Biochemist: The target is an anti-sigma factor antagonist from Cyanophyceae, or possibly one domain of it.

Target sequence: MELLILTPATQESYGQPPTTITLPMTRLDSTQVTGFKQQYEAQVAGQACHLGIDLSRVEFLDSAGLGALVACHKHVRALGGQMGLIAPRNVILRLLQMTSLDKVLMVYASSEDFANNVGT

Starting minibinder: PEDIRIYFIYFLAYLYEKTENDDGEEYEELKKREDLLDKIIERLQEAIKKDDPDEEEVKEEYEDFLRGFLDFVLEFNEDFIEYAREFEDN

Computed backbone of the complex, before any changes:
């Protein structure tokens, strides 16, 4: 019902509205990155969109996980959108800062924060 | 231009895309070094979780690893250099 009357008011209907994917795993590592890739590729479907990746359940990243996040960023940018990371836990936030991934990807406190501020 | 950490992040994305394409024969040496990196990244995360004073020492170890590894890659991998340009051209 609400979706049927939802206006794409966030953007002037020339692309997808900002979208969030919530990662279901606690470890984004070499065993999980293929599933992550499949999920985000299906979501963007070859069209420009702003894409938020909710990390609130993620407790561990390895090099494959970090690489997959950057590859996702590259993919979204190539389609004309921007990517954000949402709600990383303290250990993940500190890791992002130490690896400087936070300088490549903006970090947002919530999906609402992302939707309201991406692209500005 | 010189945050080595940012260029190494581009390299991680490059490796992710290349290993997905099953290029392991030419990248076996790089994968061995990636395994060592993963041990360092795991130690960083453990130190952060425990609020361990060794966190800064592990961070320095990570930065030293990055410098040596990235110098190796830049000397021998023209394909990565072209890949990294895509990040900068956008």
């Amino acid at each position: 019902m609400e979706l049927l009357i939802l206006t794409p008011a966030t953007q002037e209907s020339y692309g997808q509205p900002p979208t969030t994917i919530t990662l279901p795993m606690t470890r984004l590592d070499s065993t999980q990155v293929t599933g992550f890739k499949q999920q985000y590729e299906a979501q963007v479907a070859g069209q420009a969109c702003h894409l938020g990746i909710d990390l609130s359940r993620v407790e561990f990243l390895d090099s494959a996980g970090l690489g997959a996040l950057v590859a996702c960023h590259k993919h979204v940018r190539a389609l004309g959108g921007q990517m954000g990371l949402i709600a990383p836990r303290n250990v993940i936030l500190r890791l992002l800062q130490m690896t400087s991934l936070d300088k490549v990807l903006m970090v947002y406190a919530s999906s609402e924060d992302f939707a309201n501020n991406v692209g500005t | 231009p010189e945050d080595i950490r940012i260029y190494f992040i581009y390299f991680l994305a490059y490796l992710y895309e290349k290993t997905e394409n099953d290029d392991g024969e030419e990248y076996e040496e790089l994968k061995k070094r990636e395994d060592l990196l993963d041990k360092i990244i795991e130690r960083l995360q453990e130190a952060i979780k425990k609020d361990d004073p060794d966190e800064e020492e592990v961070k320095e170890e990570y930065e030293d690893f990055l410098r040596g590894f990235l110098d190796f890659v830049l000397e021998f991998n023209e394909d990565f250099i072209e890949y990294a340009r895509e990040f900068e051209d956008n």

How does the binder sit?

Structural biologist: Every structure and outcome here is computed, not measured. The binder's first helix lies over target Leu66, Val70 and Ala71, its second runs past Ser63, Val91 and Leu95, and its third reaches Lys74 and Met98. Salt bridges line the rim.

Biochemist: What does the binder variant Ile6Leu/Ile41Thr/Glu42Asp do?

Structural biologist: It comes out far behind the start in the prediction, with no reliable pose. Ile41 rests against target Asp62, Ser63 and Leu95, and a smaller, polar threonine may cover them poorly, though the other mutations could contribute.

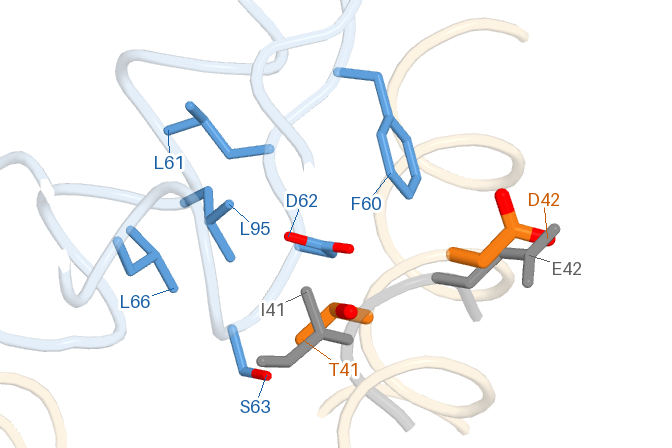
Ile41Thr and Glu42Asp near target Phe60, Ser63 and Leu95, with old side chains gray, new ones orange and target residues blue. In every panel, a dashed line is a polar contact in that particular model; only those that persist from model to model count as bonds in the text.

Biochemist: And Leu12Glu/Asp38Lys/Ile41Asn?

Structural biologist: Also far behind, and the model cannot place it confidently. Two hydrophobic residues that meet target Leu66 and Leu95 turn polar, and Asp38's hydrogen bonds to target Ser63 are probably lost.

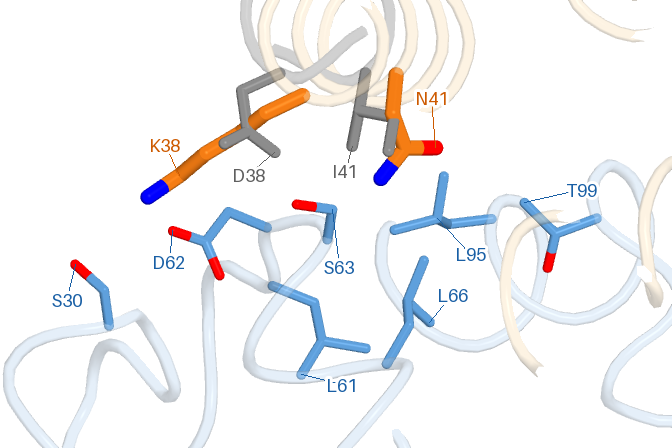
Ile41Asn and Asp38Lys near target Asp62, Ser63 and Leu95, overlaid on the earlier design's pose.

Biochemist: How about Arg5Tyr/Ile9Ser/Ile48Val?

Structural biologist: The prediction puts it level with the start, which stays. Tyr5 gives up a hydrogen bond to target Ser100 but removes a positive charge near Lys103. Ser9 and Val48 reach less of the target, so bulk there seems dispensable.

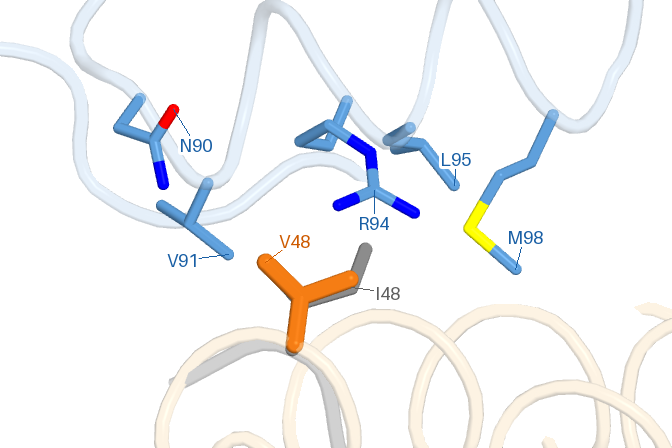
Ile48Val beside target Val91, Arg94 and Leu95.

Biochemist: What about Arg5Lys/Leu12Phe/Ile48Leu?

Structural biologist: Essentially a tie. Phe12 extends beyond target Leu66 to Ser63, Thr99 and Leu101, while Lys5 only grazes the target and Leu48 leaves its Leu95. Gains and losses may cancel.

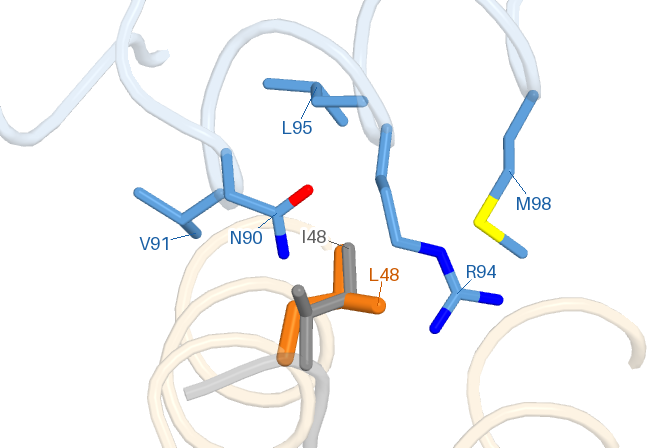
Ile48Leu beside target Val91, Arg94 and Met98.

Biochemist: And Arg5Lys/Leu12Phe/Tyr83Arg?

Structural biologist: That comes out behind the start. Tyr83 leans on target Lys74, whereas arginine finds no lasting contact, perhaps through charge repulsion. Phe12 has no stable partner either, so its fit appears to depend on context.

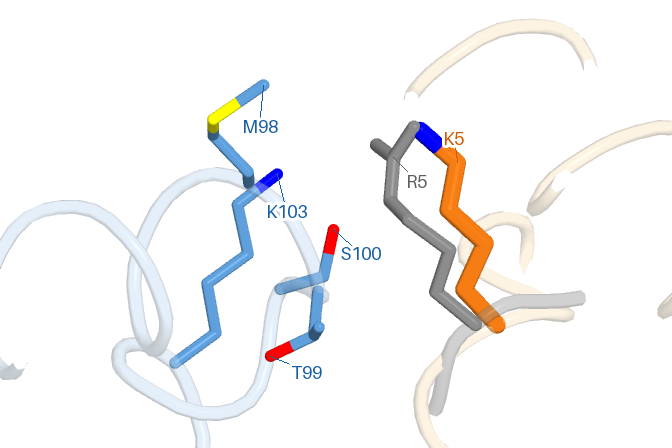
Arg5Lys near target Thr99, Ser100 and Lys103.

Biochemist: What happens with Asp3Met/Ile6Val/Ala13Lys?

Structural biologist: It falls far behind, without a dependable pose. Ala13 sits against target Val70 and Ala71, where lysine probably lacks room. Methionine also cannot make Asp3's salt bridge to target Lys103.

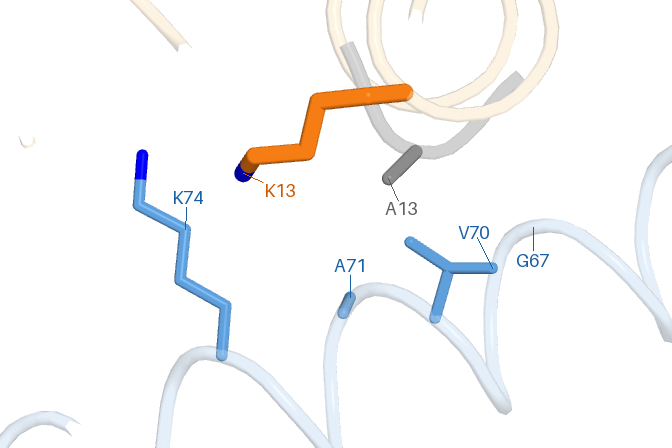
Ala13Lys facing target Val70, Ala71 and Lys74.

Biochemist: How does Ile9Ala/Leu12Phe/Tyr62His fare?

Structural biologist: It comes out ahead in the prediction and becomes the best design so far. Phe12 spans target Ser63, Leu66, Thr99 and Leu101, and the smaller Ala9, touching Leu101 and Val104, may make room for it. His62 trades contact with target Thr99 for a hydrogen bond to the Met98 backbone. No single mutation can take the credit.

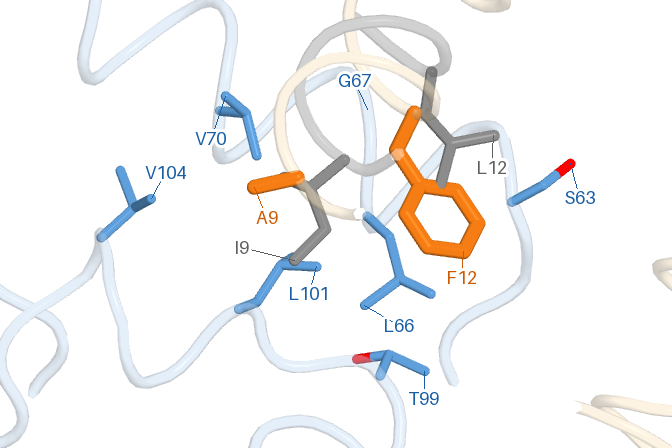
Ile9Ala and Leu12Phe near target Leu66, Thr99, Leu101 and Val104.

Biochemist: Building on that, Phe12Met/Ala13Arg/Gln45Lys?

Structural biologist: Far behind the best design so far, with its placement uncertain. The ring at 12 goes, and arginine may crowd target Val70. Lysine brings charge where Gln45 lies against target Phe60, Val91 and Leu95 and hydrogen-bonds to the Leu61 backbone.

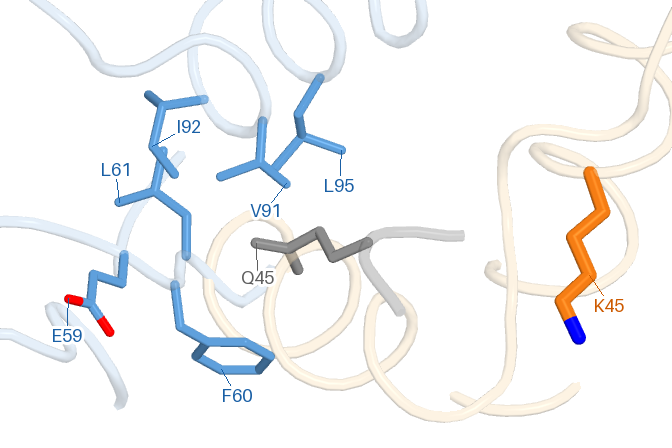
Gln45Lys near target Phe60, Leu61 and Val91, superimposed on the earlier design's pose.

Biochemist: And Ile41Asn/Gln45Leu/Leu66Val?

Structural biologist: The prediction leaves it far behind, with no trustworthy pose. Leucine cannot make Gln45's hydrogen bond, and Asn41 puts a polar group by target Leu95. The binder's own Leu66 only brushes target Met98.

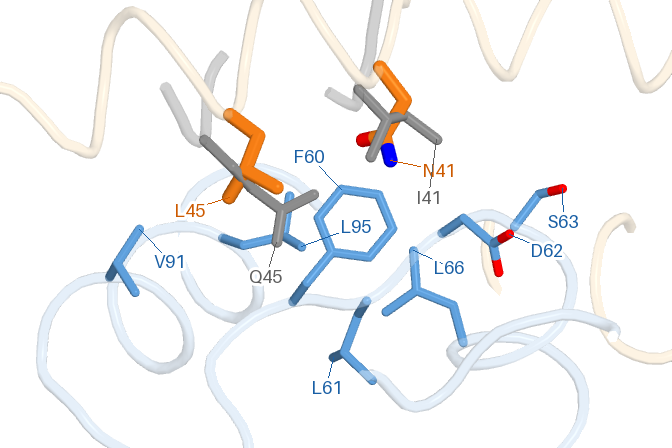
Gln45Leu and Ile41Asn near target Leu61, Ser63 and Leu95.

Biochemist: What of Asp38Glu/Gln45Asn/Glu55Gln?

Structural biologist: Conservative as these are, the variant lands far behind and has no convincing pose. Changed lengths at 38 and 45 may spoil the hydrogen bonds to target Ser63 and Leu61, and Gln55 lacks the charge to pair with target Arg94.

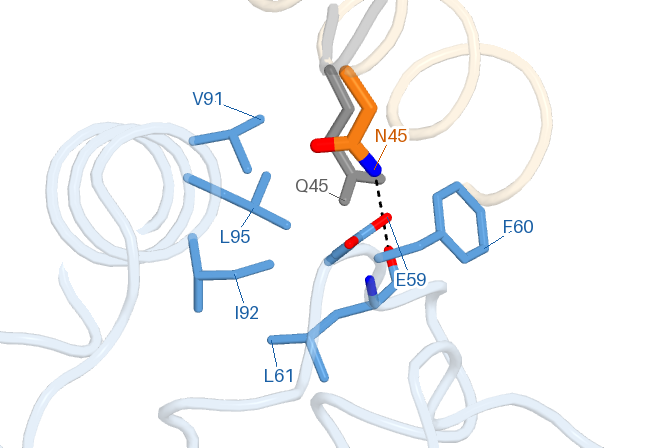
Gln45Asn near target Phe60, Leu61 and Leu95.

Biochemist: How about Glu34Tyr/Phe65Tyr/Phe87Thr?

Structural biologist: It trails by a wide margin. Tyr34 loses the hydrogen bond to target Ser63, Tyr65 leaves Thr99, and Thr87 keeps Lys74 but not Val70. The binder's His62 also loses its hydrogen bond, so the cost may be spread out.

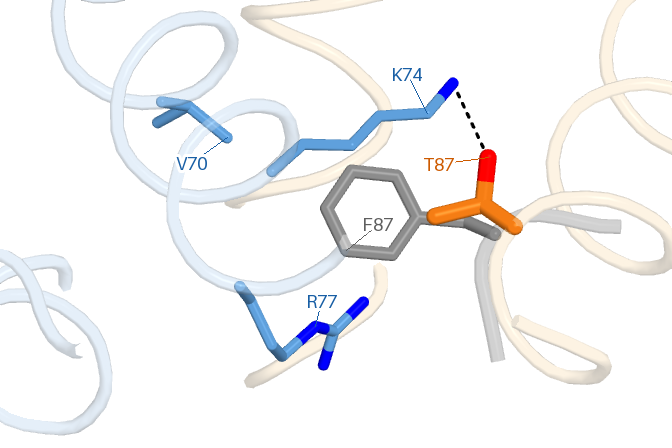
Phe87Thr beside target Val70, Lys74 and Arg77.

Biochemist: And Ala13Gly/Ile41Leu/Phe87Met?

Structural biologist: It comes out about even, so it isn't kept. Gly13 only skims the target, Leu41 exchanges target Leu95 for Asp62, and Met87 leaves Val70 but holds Lys74, with a backbone hydrogen bond to Arg77. Keeping 13 small and the other two hydrophobic seems tolerable.

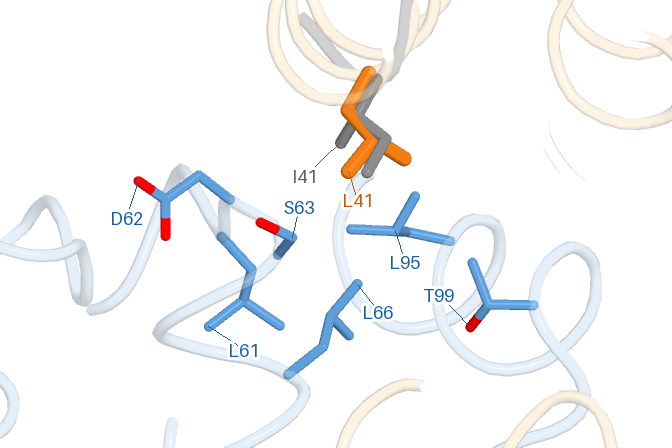
Ile41Leu near target Asp62, Ser63 and Leu95.

Biochemist: What does Arg5Glu/Tyr16Arg/Asp38Gln give?

Structural biologist: A variant far behind, with no settled pose. Glu5 might suit target Lys103, but Tyr16 covers target Val33, Gly67, Ala68 and Ala71, a nonpolar surface that probably suits arginine poorly. Gln38 may also disturb the hydrogen bonds to target Ser63.

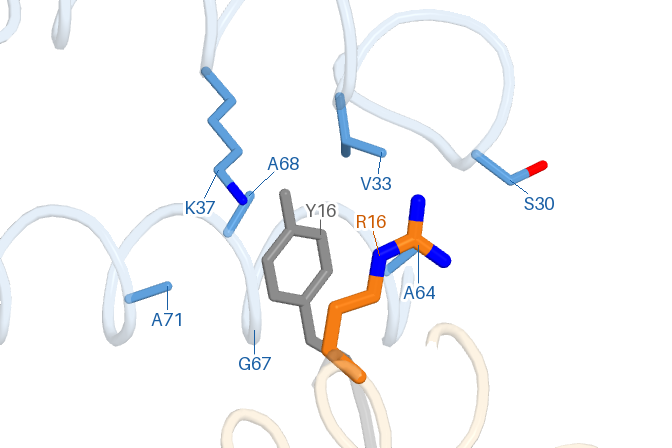
Tyr16Arg over target Val33, Gly67, Ala68 and Ala71.

Biochemist: And Ile6Lys/Ile41Leu/Lys49Ala?

Structural biologist: This one comes out ahead and is now the best design so far. Leu41 keeps target Ser63 and shifts from Leu95 to Leu66. Ala49 still meets target Val91, and position 6 remains marginal, while binder Arg5 and Tyr10 pick up target Lys103 and Val104. Leu41 also appeared in a tie, so it cannot be credited alone.

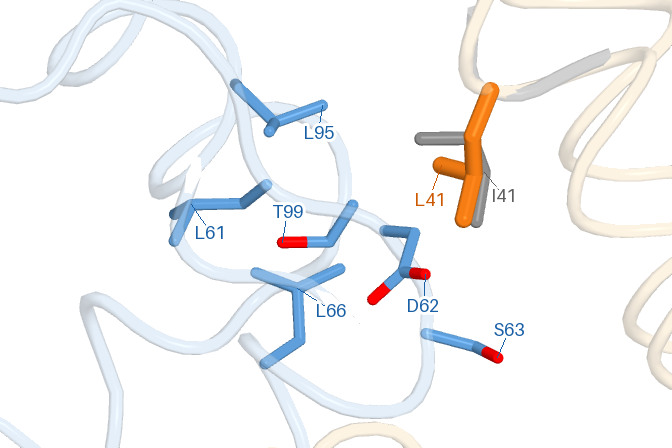
Ile41Leu near target Ser63, Leu66 and Leu95.

Biochemist: From there, Ile48Leu/Glu56Lys/Gly68Phe?

Structural biologist: It drops behind in the prediction. Leu48 adds target Met98, and neither 56 nor 68 holds the target before or after. Binder Arg5, Ala9 and Tyr10 lose some contacts, but the mutated sites don't explain why.

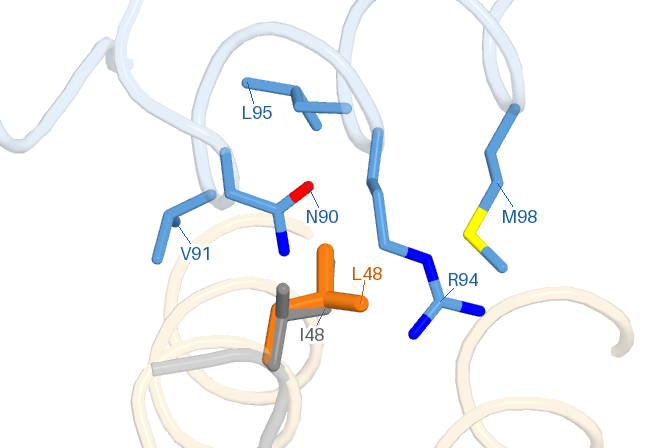
Ile48Leu near target Val91, Arg94 and Met98.

Biochemist: How does Phe12Tyr/Leu41Phe/Glu55Asp do?

Structural biologist: It comes out far behind, and its pose is unresolved. Positions 12 and 41 both meet target Ser63 and Leu66, so enlarging both may overcrowd that spot. The shorter Asp55 may not reach target Arg94.

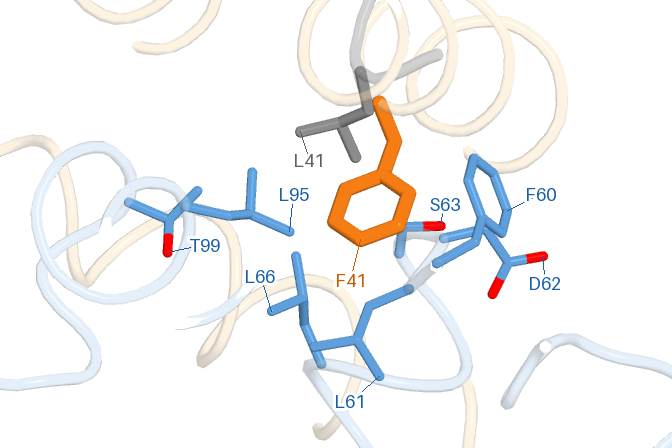
Leu41Phe near target Ser63, Leu66 and Leu95, laid over the earlier design's pose.

Biochemist: What about Tyr10Phe/Tyr16Gln/Asn90Gln?

Structural biologist: Far behind as well. Gln16 hydrogen-bonds to the target's Ala68 backbone but gives up the ring's broad coverage, plausibly a poor trade. Phe10 leaves target Val104, binder Glu20 loses its salt bridge to target Lys37, and binder position 90 stays peripheral.

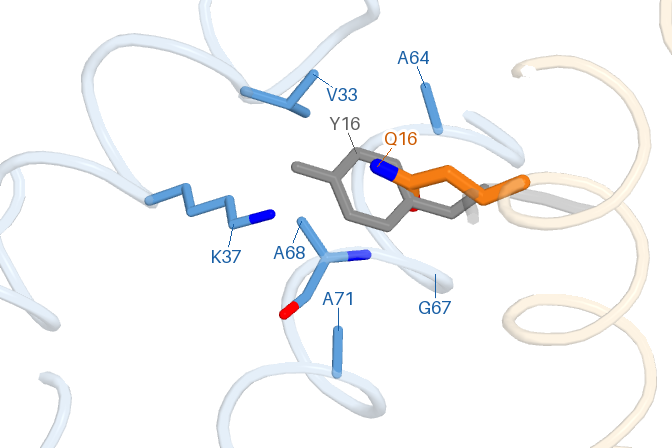
Tyr16Gln near target Val33, Lys37 and Ala68.

Biochemist: And Asp3Glu/Ala13Ser/Glu55Asn?

Structural biologist: The prediction places it a long way behind. Position 3 has no lasting contact either way, and Ser13 still meets target Val70. Asn55 loses the salt bridge to target Arg94, the clearest suspect, though it isn't tested alone.

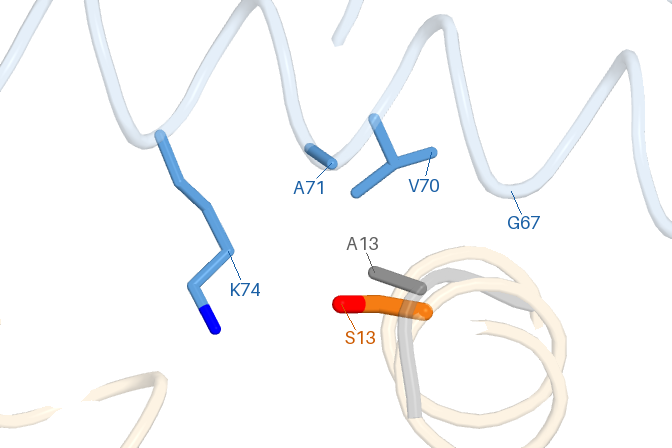
Ala13Ser facing target Val70 and Ala71.

Biochemist: Which design is best overall?

Structural biologist: The one carrying Ile6Lys/Ile9Ala/Leu12Phe/Ile41Leu/Lys49Ala/Tyr62His. It comes out far ahead of the start, with a confidently predicted interface.

Final sequence: PEDIRKYFAYFFAYLYEKTENDDGEEYEELKKREDLLDKILERLQEAIAKDDPDEEEVKEEHEDFLRGFLDFVLEFNEDFIEYAREFEDN

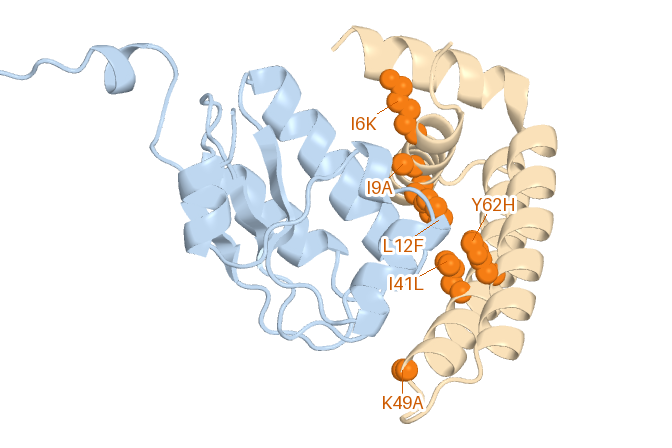
The whole final complex, with the target pale blue, the binder pale orange and side chains that differ from the start as orange spheres.

Biochemist: So what does this target want from a binder?

Structural biologist: The predictions favor a closely fitted hydrophobic center: Phe12 over target Leu66 and Leu101, paired with Ala9; Tyr16 across target Gly67 and Ala68; a tiny side chain at 13 against target Val70; and leucine or isoleucine at 41. Around it they favor Asp38 and Glu34 hydrogen-bonding to target Ser63, Gln45 and His62 bonding to the target backbone at Leu61 and Met98, and Glu55 pairing with target Arg94. Position 87 seems to prefer a sizeable hydrophobic side chain by target Lys74.

They disfavor long, charged residues at 13, polar or aromatic ones at 41, losing the ring at 16, and even conservative swaps at 38, 45 and 55. Since the mutations come in groups, each preference is an inference.